Student: A loop on this target, an SRPBCC family protein from Actinomycetota, holds an aspartate that several side chains of a nanobody binder reach toward.

The target is: MRSPEAGSHRIRAPMGPISAEIEIDAPRERVFAFLADLAARPSFTDHFLTGFHLTRIESAGVGAGARFRAKGPLRSVWQDTCITSLEEPFRIVEAGRGGRGNRIPNHTVWELKEASGGLTTVRVAYWTQPRPGDRGLELFSLGSVWQARGWRQALRRLRDELESDEALPERIAVAGGNRYATGIP

The starting nanobody is: EVQLVESGGGLVQAGGSLRLSCAASGRTSSIYSIGWFRQAPGKERTFVARIKLKNDYTYYADSVKGRFTISRDNAKNTVYLQMNSLKPEDTAIYYCAASNSRGSLDDMSYWGQGTQVTVSS

Computed backbone of the complex, before any changes:
């Protein structure tokens, strides 16, 4: 993992890695299952990842994919993601592309650790790999401050969802096996 | 105040079973989660199992999954630990513990006095 600075005449700052973590009072296996199902992803990310839709019928497992708009300060940028690795119950790796012409690779890694008392530490790391010519678009659309804020709030929403007494099964308002809709008025 | 009293410990042969009980009394309505920790001689106290009272989610240490089951009796404010397929490595003092908030070890506000479990080979 390489730090992206240093060159006196080069301005190469990959966007990220942005890292955030939280402790969630839910069994690690439950947290893993929730994260590994892309149909559930909008319930805690739709504040900054909008237009979220599956690109395959299967919403979970290696090869499951989705596409969405990442909200930026001036405009939203289309991105996709695909689960490329699952190491149950502790790690999920996602990779995709986004931006104009899908030129900008993106990466997301989830890591789950057992914490004291059986709690689960959830860590998310997110980064992109823009080329020098892409940096202007990155600064406006996918700036690290916006993404960091989005992911921190996402972890809080994830915790609220998974720690909820409600655990409302009725959040399953969607036919066809998807469990992402919360639809709660 | 919450008071926790463990019972059910004893000596058992490897492969055997024991059932521990933890009776909670006092201001029990404030308890968020309750469970079991254990301490083997010369070692640190470690997590065994816990139940979250609002939704009955159960949590188990990897070393006991499939062998131990935590449950509770709402009417009697009692939590049970059913320990099956016991091994000599399970020998320890077992403590009941409860918290008024999240279930991490640092959040445990109340502890019982402990009950000895000894598993002979």
């Amino acid at each position: 993992m390489r730090s992206p600075e240093a060159g006196s005449h080069r301005i190469r700052a990959p966007m990220g890695p942005i890292s955030a973590e939280i402790e969630i009072d839910a069994p690690r296996e439950r947290v893993f299952a929730f994260l590994a199902d892309l149909a559930a992803r909008p319930s805690f990310t739709d504040h900054f990842l909008t237009g979220f839709h599956l690109t395959r019928i299967e919403s979970a497992g290696v090869g499951a994919g989705a596409r969405f708009r990442a909200k930026g300060p001036l405009r939203s940028v289309w991105q996709d993601t695909c689960i490329t690795s699952l190491e149950e119950p502790f790690r999920i790796v996602e990779a995709g592309r986004g931006g104009r012409g899908n030129r900008i690779p993106n990466h997301t890694v989830w890591e789950l650790k057992e914490a004291s008392g059986g709690l689960t530490t959830v860590r998310v790391a997110y980064w992109t790999q823009p080329r020098p010519g892409d940096r202007g678009l990155e600064l406006f659309s996918l700036g690290s401050v916006w993404q960091a804020r989005g992911w921190r709030q996402a972890l809080r929403r994830l915790r609220d969802e998974l720690e909820s007494d409600e655990a409302l099964p009725e959040r399953i308002a969607v036919a066809g096996g998807n469990r992402y809709a919360t639809g709660i008025p | 105040e919450v008071q926790l009293v463990e019972s059910g410990g004893g000596l058992v042969q490897a492969g055997g079973s024991l059932r521990l009980s933890c009776a909670a009394s006092g201001r029990t309505s404030s308890i968020y989660s309750i469970g079991w920790f254990r301490q083997a001689p010369g070692k640190e106290r470690t997590f065994v199992a816990r139940i979250k009272l609002k939704n009955d989610y159960t949590y188990y240490a990897d070393s006991v999954k499939g062998r131990f089951t935590i449950s509770r009796d709402n009417a009697k404010n009692t939590v049970y630990l059913q320990m099956n397929s016991l091994k000599p490595e399970d020998t320890a003092i077992y403590y009941c513990a409860a918290s008024n908030s999240r279930g991490s070890l640092d959040d445990m506000s109340y502890w019982g006095q402990g009950t000895q479990v000894t598993v002979s080979s």

How is a change to the nanobody judged?

Tutor: Each variant is compared with the reference, the best design so far. All structures and binding effects here are computed predictions, not laboratory measurements.

Student: What about R50K with Y59K? Binder R50 forms a salt bridge with that aspartate, target D25, and hydrogen-bonds to the target's G117 backbone. Binder Y59 hydrogen-bonds to D25 and lies against target D25, A26, P27 and G118.

Tutor: Predicted binding is far weaker, with no reliable placement of the nanobody. Lysines probably replace neither arginine's branched hydrogen bonding nor a ring's broad surface.

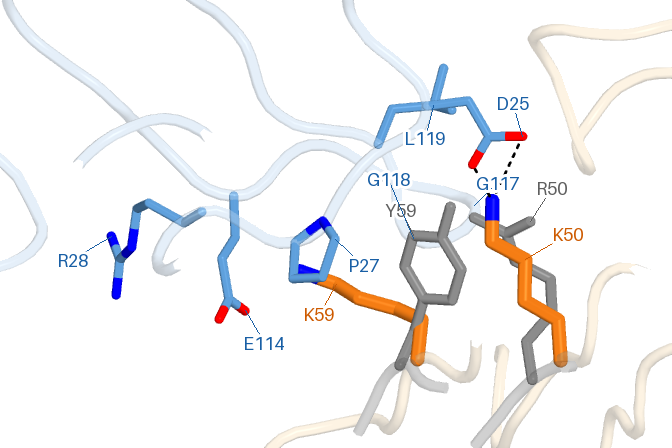
R50K and Y59K near target D25, P27 and G117, with old side chains gray, new ones orange and target residues blue. Throughout, dashed lines are the polar contacts of just the one model drawn; only those that persist from model to model count as bonds in the text.

Student: And Y59H with G103F? Binder G103 only grazes target D25 and L119.

Tutor: This pair gives much weaker predicted binding and no trustworthy arrangement. Histidine may cover the loop poorly, or phenylalanine may crowd it.

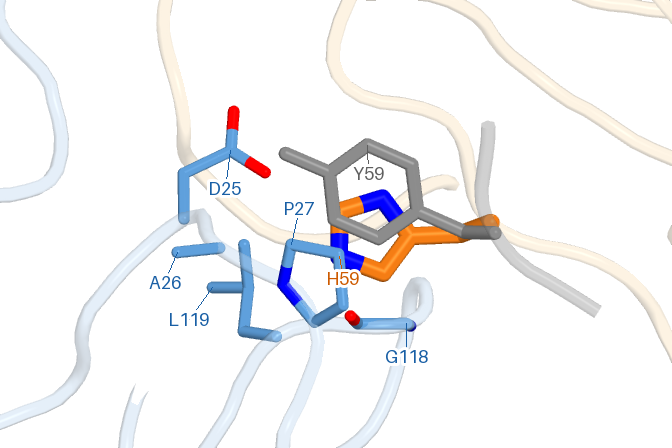
Y59H beside target D25, A26 and P27.

Student: What of T58Y and S101T? Binder T58 brushes target P27, and S101 has no lasting contact.

Tutor: Predicted binding is stronger, so this becomes the reference. Neither new residue adds a contact, leaving the cause unclear. Elsewhere, binder K52 moves its hydrogen bond from the backbone of target D25 to that of E163, binder Y32 loses its bond to D25, and binder Y57 reaches target A26.

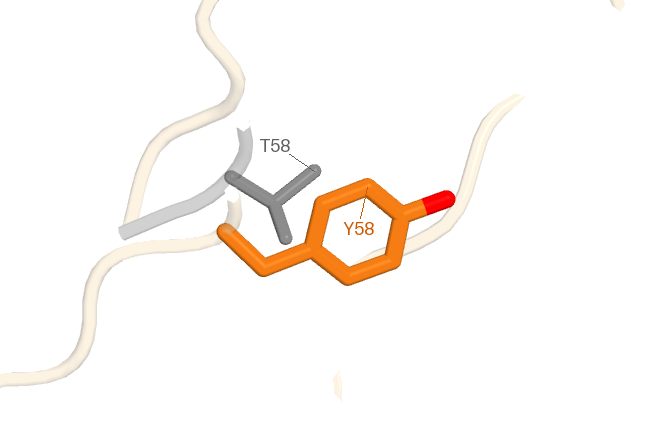
T58Y, with no target residue near enough to draw.

Student: How about R50M, Y57Q and Y58I? Binder R50 holds target D25, Y57 rests on target A26, P27 and R30, and Y58 skims P27.

Tutor: Binding is predicted to be far weaker. No dependable complex emerges, plausibly because a salt bridge and a nonpolar surface disappear together.

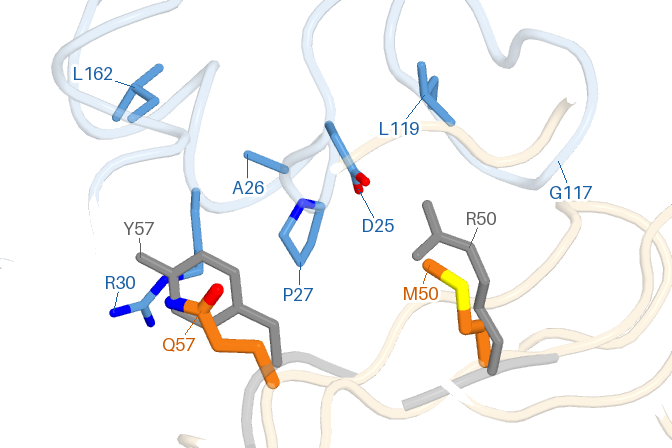
Y57Q and R50M laid onto the earlier pose, near target D25, P27 and R30.

Student: And K54S, Y57D and Y58T? Besides those same tyrosines, this replaces a lysine salt-bridged to target D165.

Tutor: The prediction is much weaker binding. Binder S54 hydrogen-bonds to D165, D57 touches target P27 and pairs with target R30, and T58 stays marginal. The new salt bridge apparently cannot repay the lost one and the reduced packing.

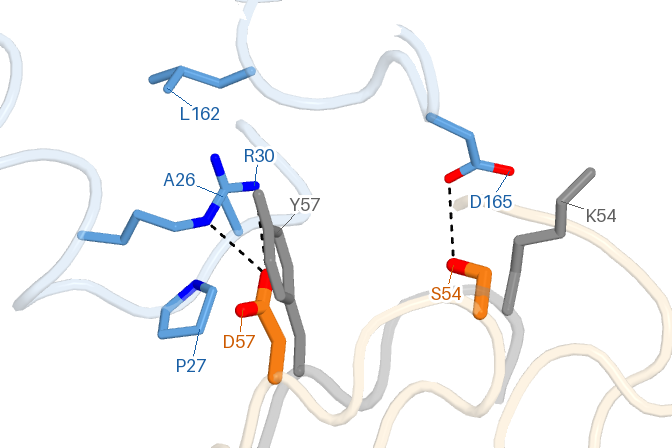
Y57D and K54S near target P27, R30 and D165.

Student: Suppose Y57D comes with R50Y, replacing the arginine on target D25?

Tutor: Modelled binding is far weaker, and the placement is uncertain. Removing a positive charge while adding a negative one probably suits this acidic site badly.

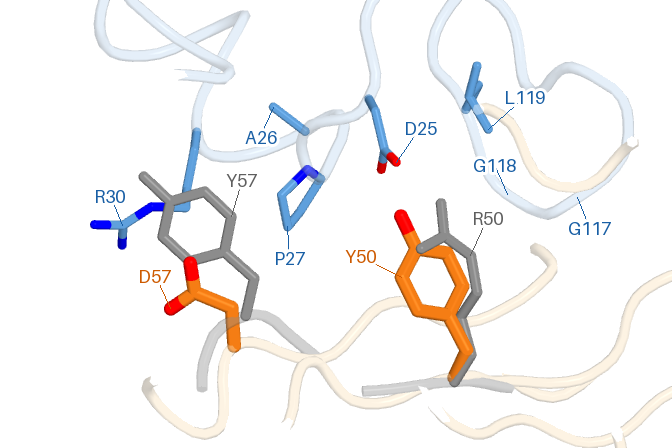
Y57D and R50Y overlaid on the earlier pose, beside target D25, P27 and R30.

Student: What about R50T and Y59V, both at residues bonded to target D25?

Tutor: Predicted binding is much weaker, without a convincing docked position. These short side chains likely cannot reach the aspartate or cover its loop.

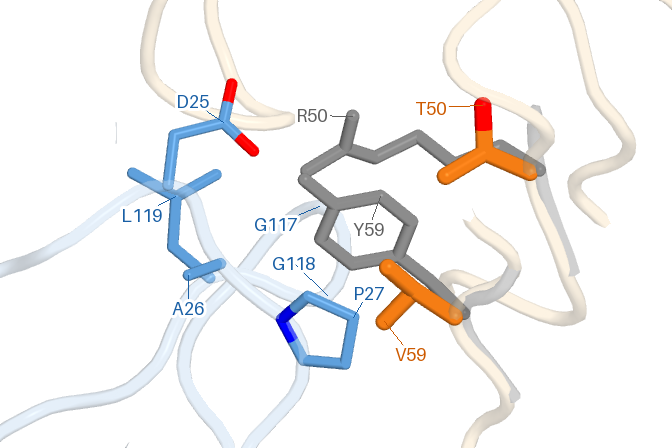
Y59V and R50T placed on the earlier pose, near target D25, P27 and G117.

Student: And Y57F with R102Q? Binder Y57 covers target A26, P27 and R30. Binder R102 bonds to the target's E23 backbone and pairs with target E163, close to the target's positive R159.

Tutor: Binding comes out weaker in the prediction. Binder F57 keeps P27 and R30, while Q102 rests against target D25 and E163 without the arginine's bonds. The lost charge is a likely cause, though it is not isolated.

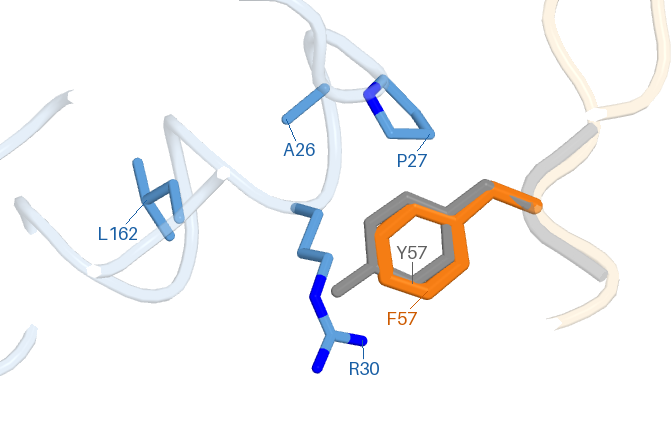
Y57F beside target A26, P27 and R30.

Student: What if those positions change through Y57G and R102K, along with L105Y? Binder L105 lightly touches target S116 and G117.

Tutor: Far weaker binding is predicted. Binder K102 keeps the salt bridge, and Y105 bonds to target D25 and lies against target G117 and L119. Glycine makes no steady contact, however, and that loss may outweigh the gains.

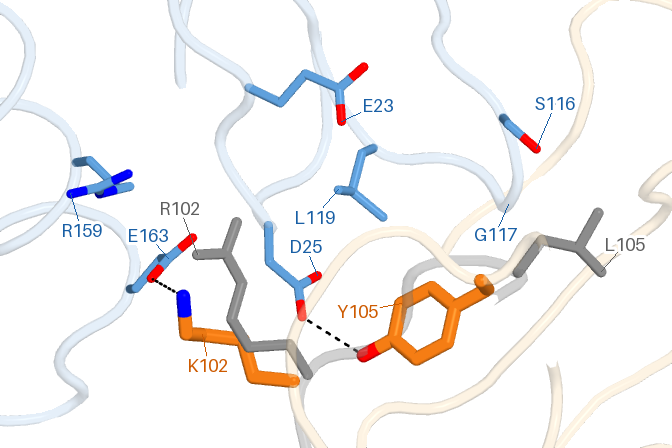
R102K and L105Y near target D25, L119 and E163.

Student: How about Y59F, T101S and D106R? Binder Y59 hydrogen-bonds to target D25 and covers its loop, while the other two lack steady contacts.

Tutor: Predicted binding is stronger, making this the reference. Binder F59 keeps the packing without the hydroxyl, and binder Y32 and K52 regain bonds to D25. S101 stays unengaged, but R106 pairs with target E23 and hydrogen-bonds to target S116. Reversing that charge near an acidic strand plausibly helps.

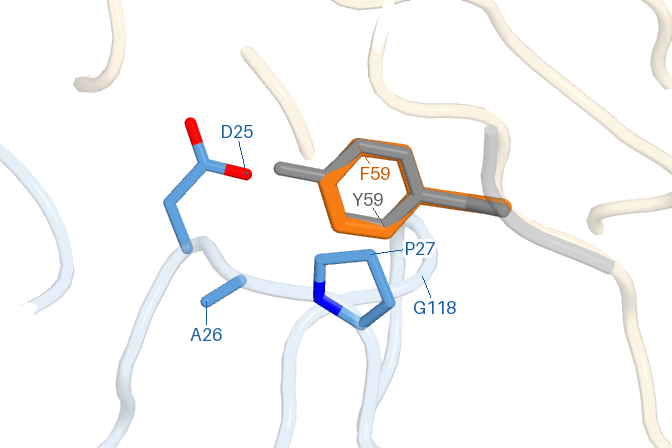
Y59F against target D25, A26 and P27.

Student: And K52S with Y57N? Binder K52 pairs with target D25 and bonds to the target backbone at D25 and E163. Binder Y57 lies on target P27 and R30, hydrogen-bonding to the latter.

Tutor: Expected binding is far weaker, with no credible pose. The small polar replacements probably sacrifice both charge pairing and nonpolar contact.

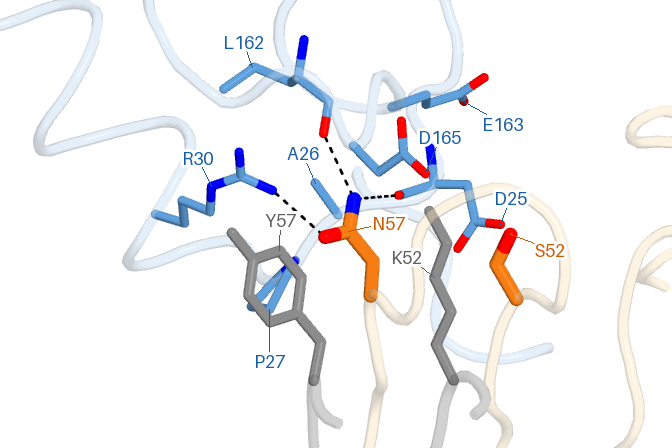
Y57N and K52S near target D25, P27, R30 and E163.

Student: What of Y58S and R102S? Binder Y58 grazes target P27, while R102 holds target E23 and E163.

Tutor: They make predicted binding much weaker. Binder S58 still grazes P27, but S102 merely brushes target D25, so the arginine's lost bonds seem the likelier cause.

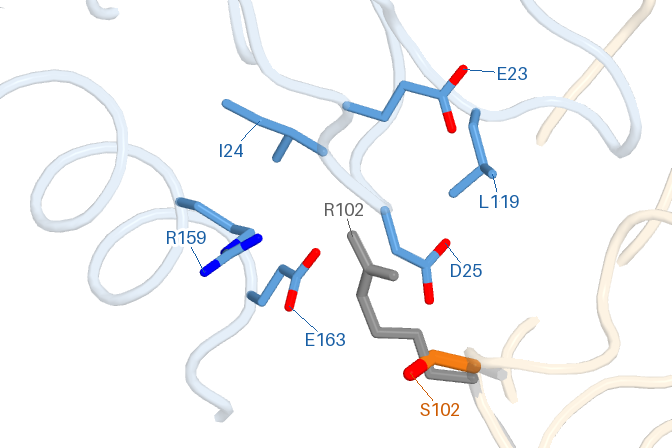
R102S near target E23, D25 and E163.

Student: And Y57I with L105V? Binder Y57 contacts target P27 and R30, and L105 now leans on target D25 and L119.

Tutor: Stronger binding is predicted, and this variant becomes the reference. Binder I57 keeps only P27 and V105 only L119, while binder R102 settles against D25. Compact nonpolar side chains may fit better, though the contacts do not clearly explain the gain.

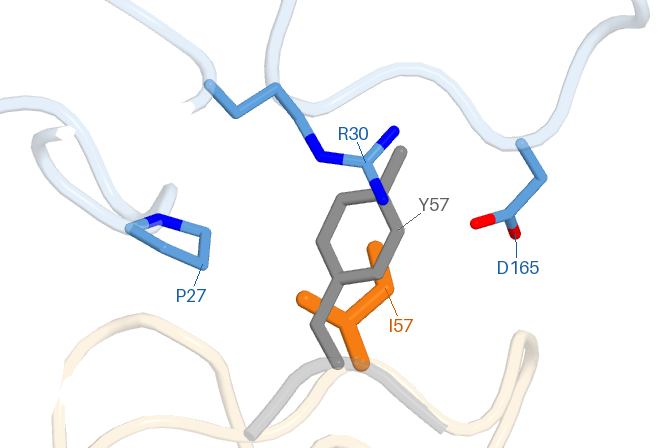
Y57I beside target P27 and R30.

Student: What about Y32F, F59S and R102N? Binder Y32 hydrogen-bonds to target D25, F59 covers its loop, and R102 spans target E23, D25 and E163.

Tutor: Computed binding is far weaker. Binder F32 only skims target D165, S59 hardly meets target P27 and G118, and N102 disengages. Stripping several partners from D25 probably accounts for it.

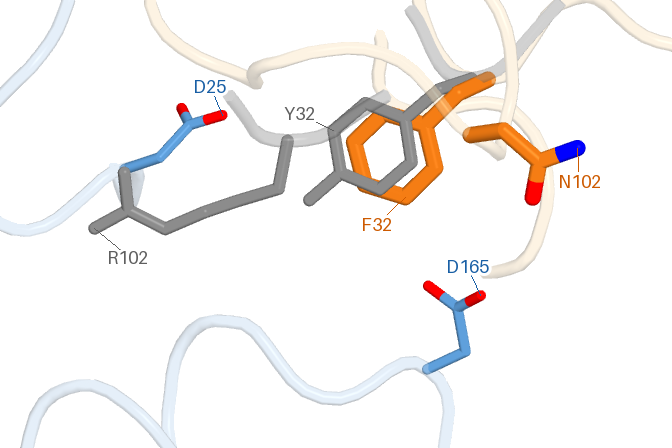
R102N and Y32F near target D25 and D165, with the old binder laid onto the new pose.

Student: And N55I, Y58H and R102K? Binder N55 brushes target S164 and D165, Y58 brushes target P27, and R102 has those same partners.

Tutor: Predicted binding is about the same, so the reference stays. Binder I55 rests on D165, H58 remains peripheral, and K102 keeps the salt bridge to target E163 but loses target E23 and D25. This suggests that charge matters most at that position.

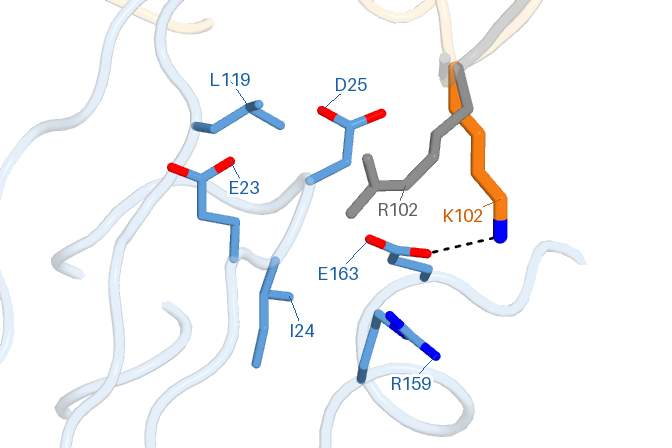
R102K near target E23, D25 and E163.

Student: Which design is best overall?

Tutor: The one carrying Y57I, T58Y, Y59F, L105V and D106R. Its interface is confidently modelled, and its predicted binding is far stronger than the starting design's.

Its sequence is: EVQLVESGGGLVQAGGSLRLSCAASGRTSSIYSIGWFRQAPGKERTFVARIKLKNDIYFYADSVKGRFTISRDNAKNTVYLQMNSLKPEDTAIYYCAASNSRGSVRDMSYWGQGTQVTVSS

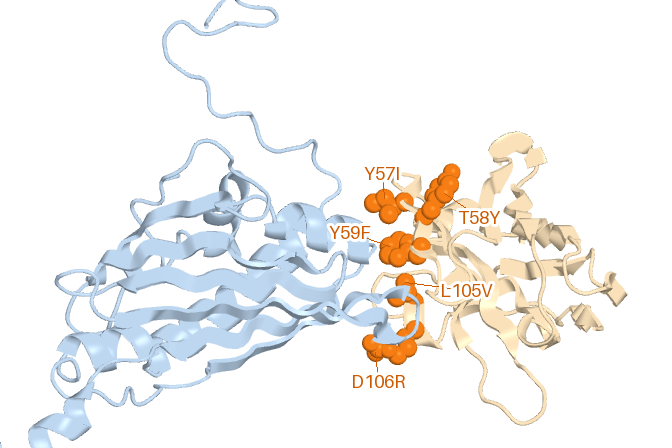
The whole final complex, with the target pale blue, the binder pale orange and side chains that differ from the start as orange spheres.

Student: What does this target want from a binder?

Tutor: The predictions favor positive side chains facing its acids: binder R50 and K52 at target D25, arginine or perhaps lysine at binder position 102 for target E163, and binder R106 at target E23. Binder Y32 adds a hydrogen bond to D25.

They also favor nonpolar cover around target P27, from phenylalanine or tyrosine at binder position 59 and isoleucine at 57, with binder V105 against target L119. They disfavor variants that remove the charge at 50, 52 or 102, lose the six-membered ring at 59, or put glycine or a smaller polar residue at 57. Because the changes come in groups, each of these preferences remains an inference.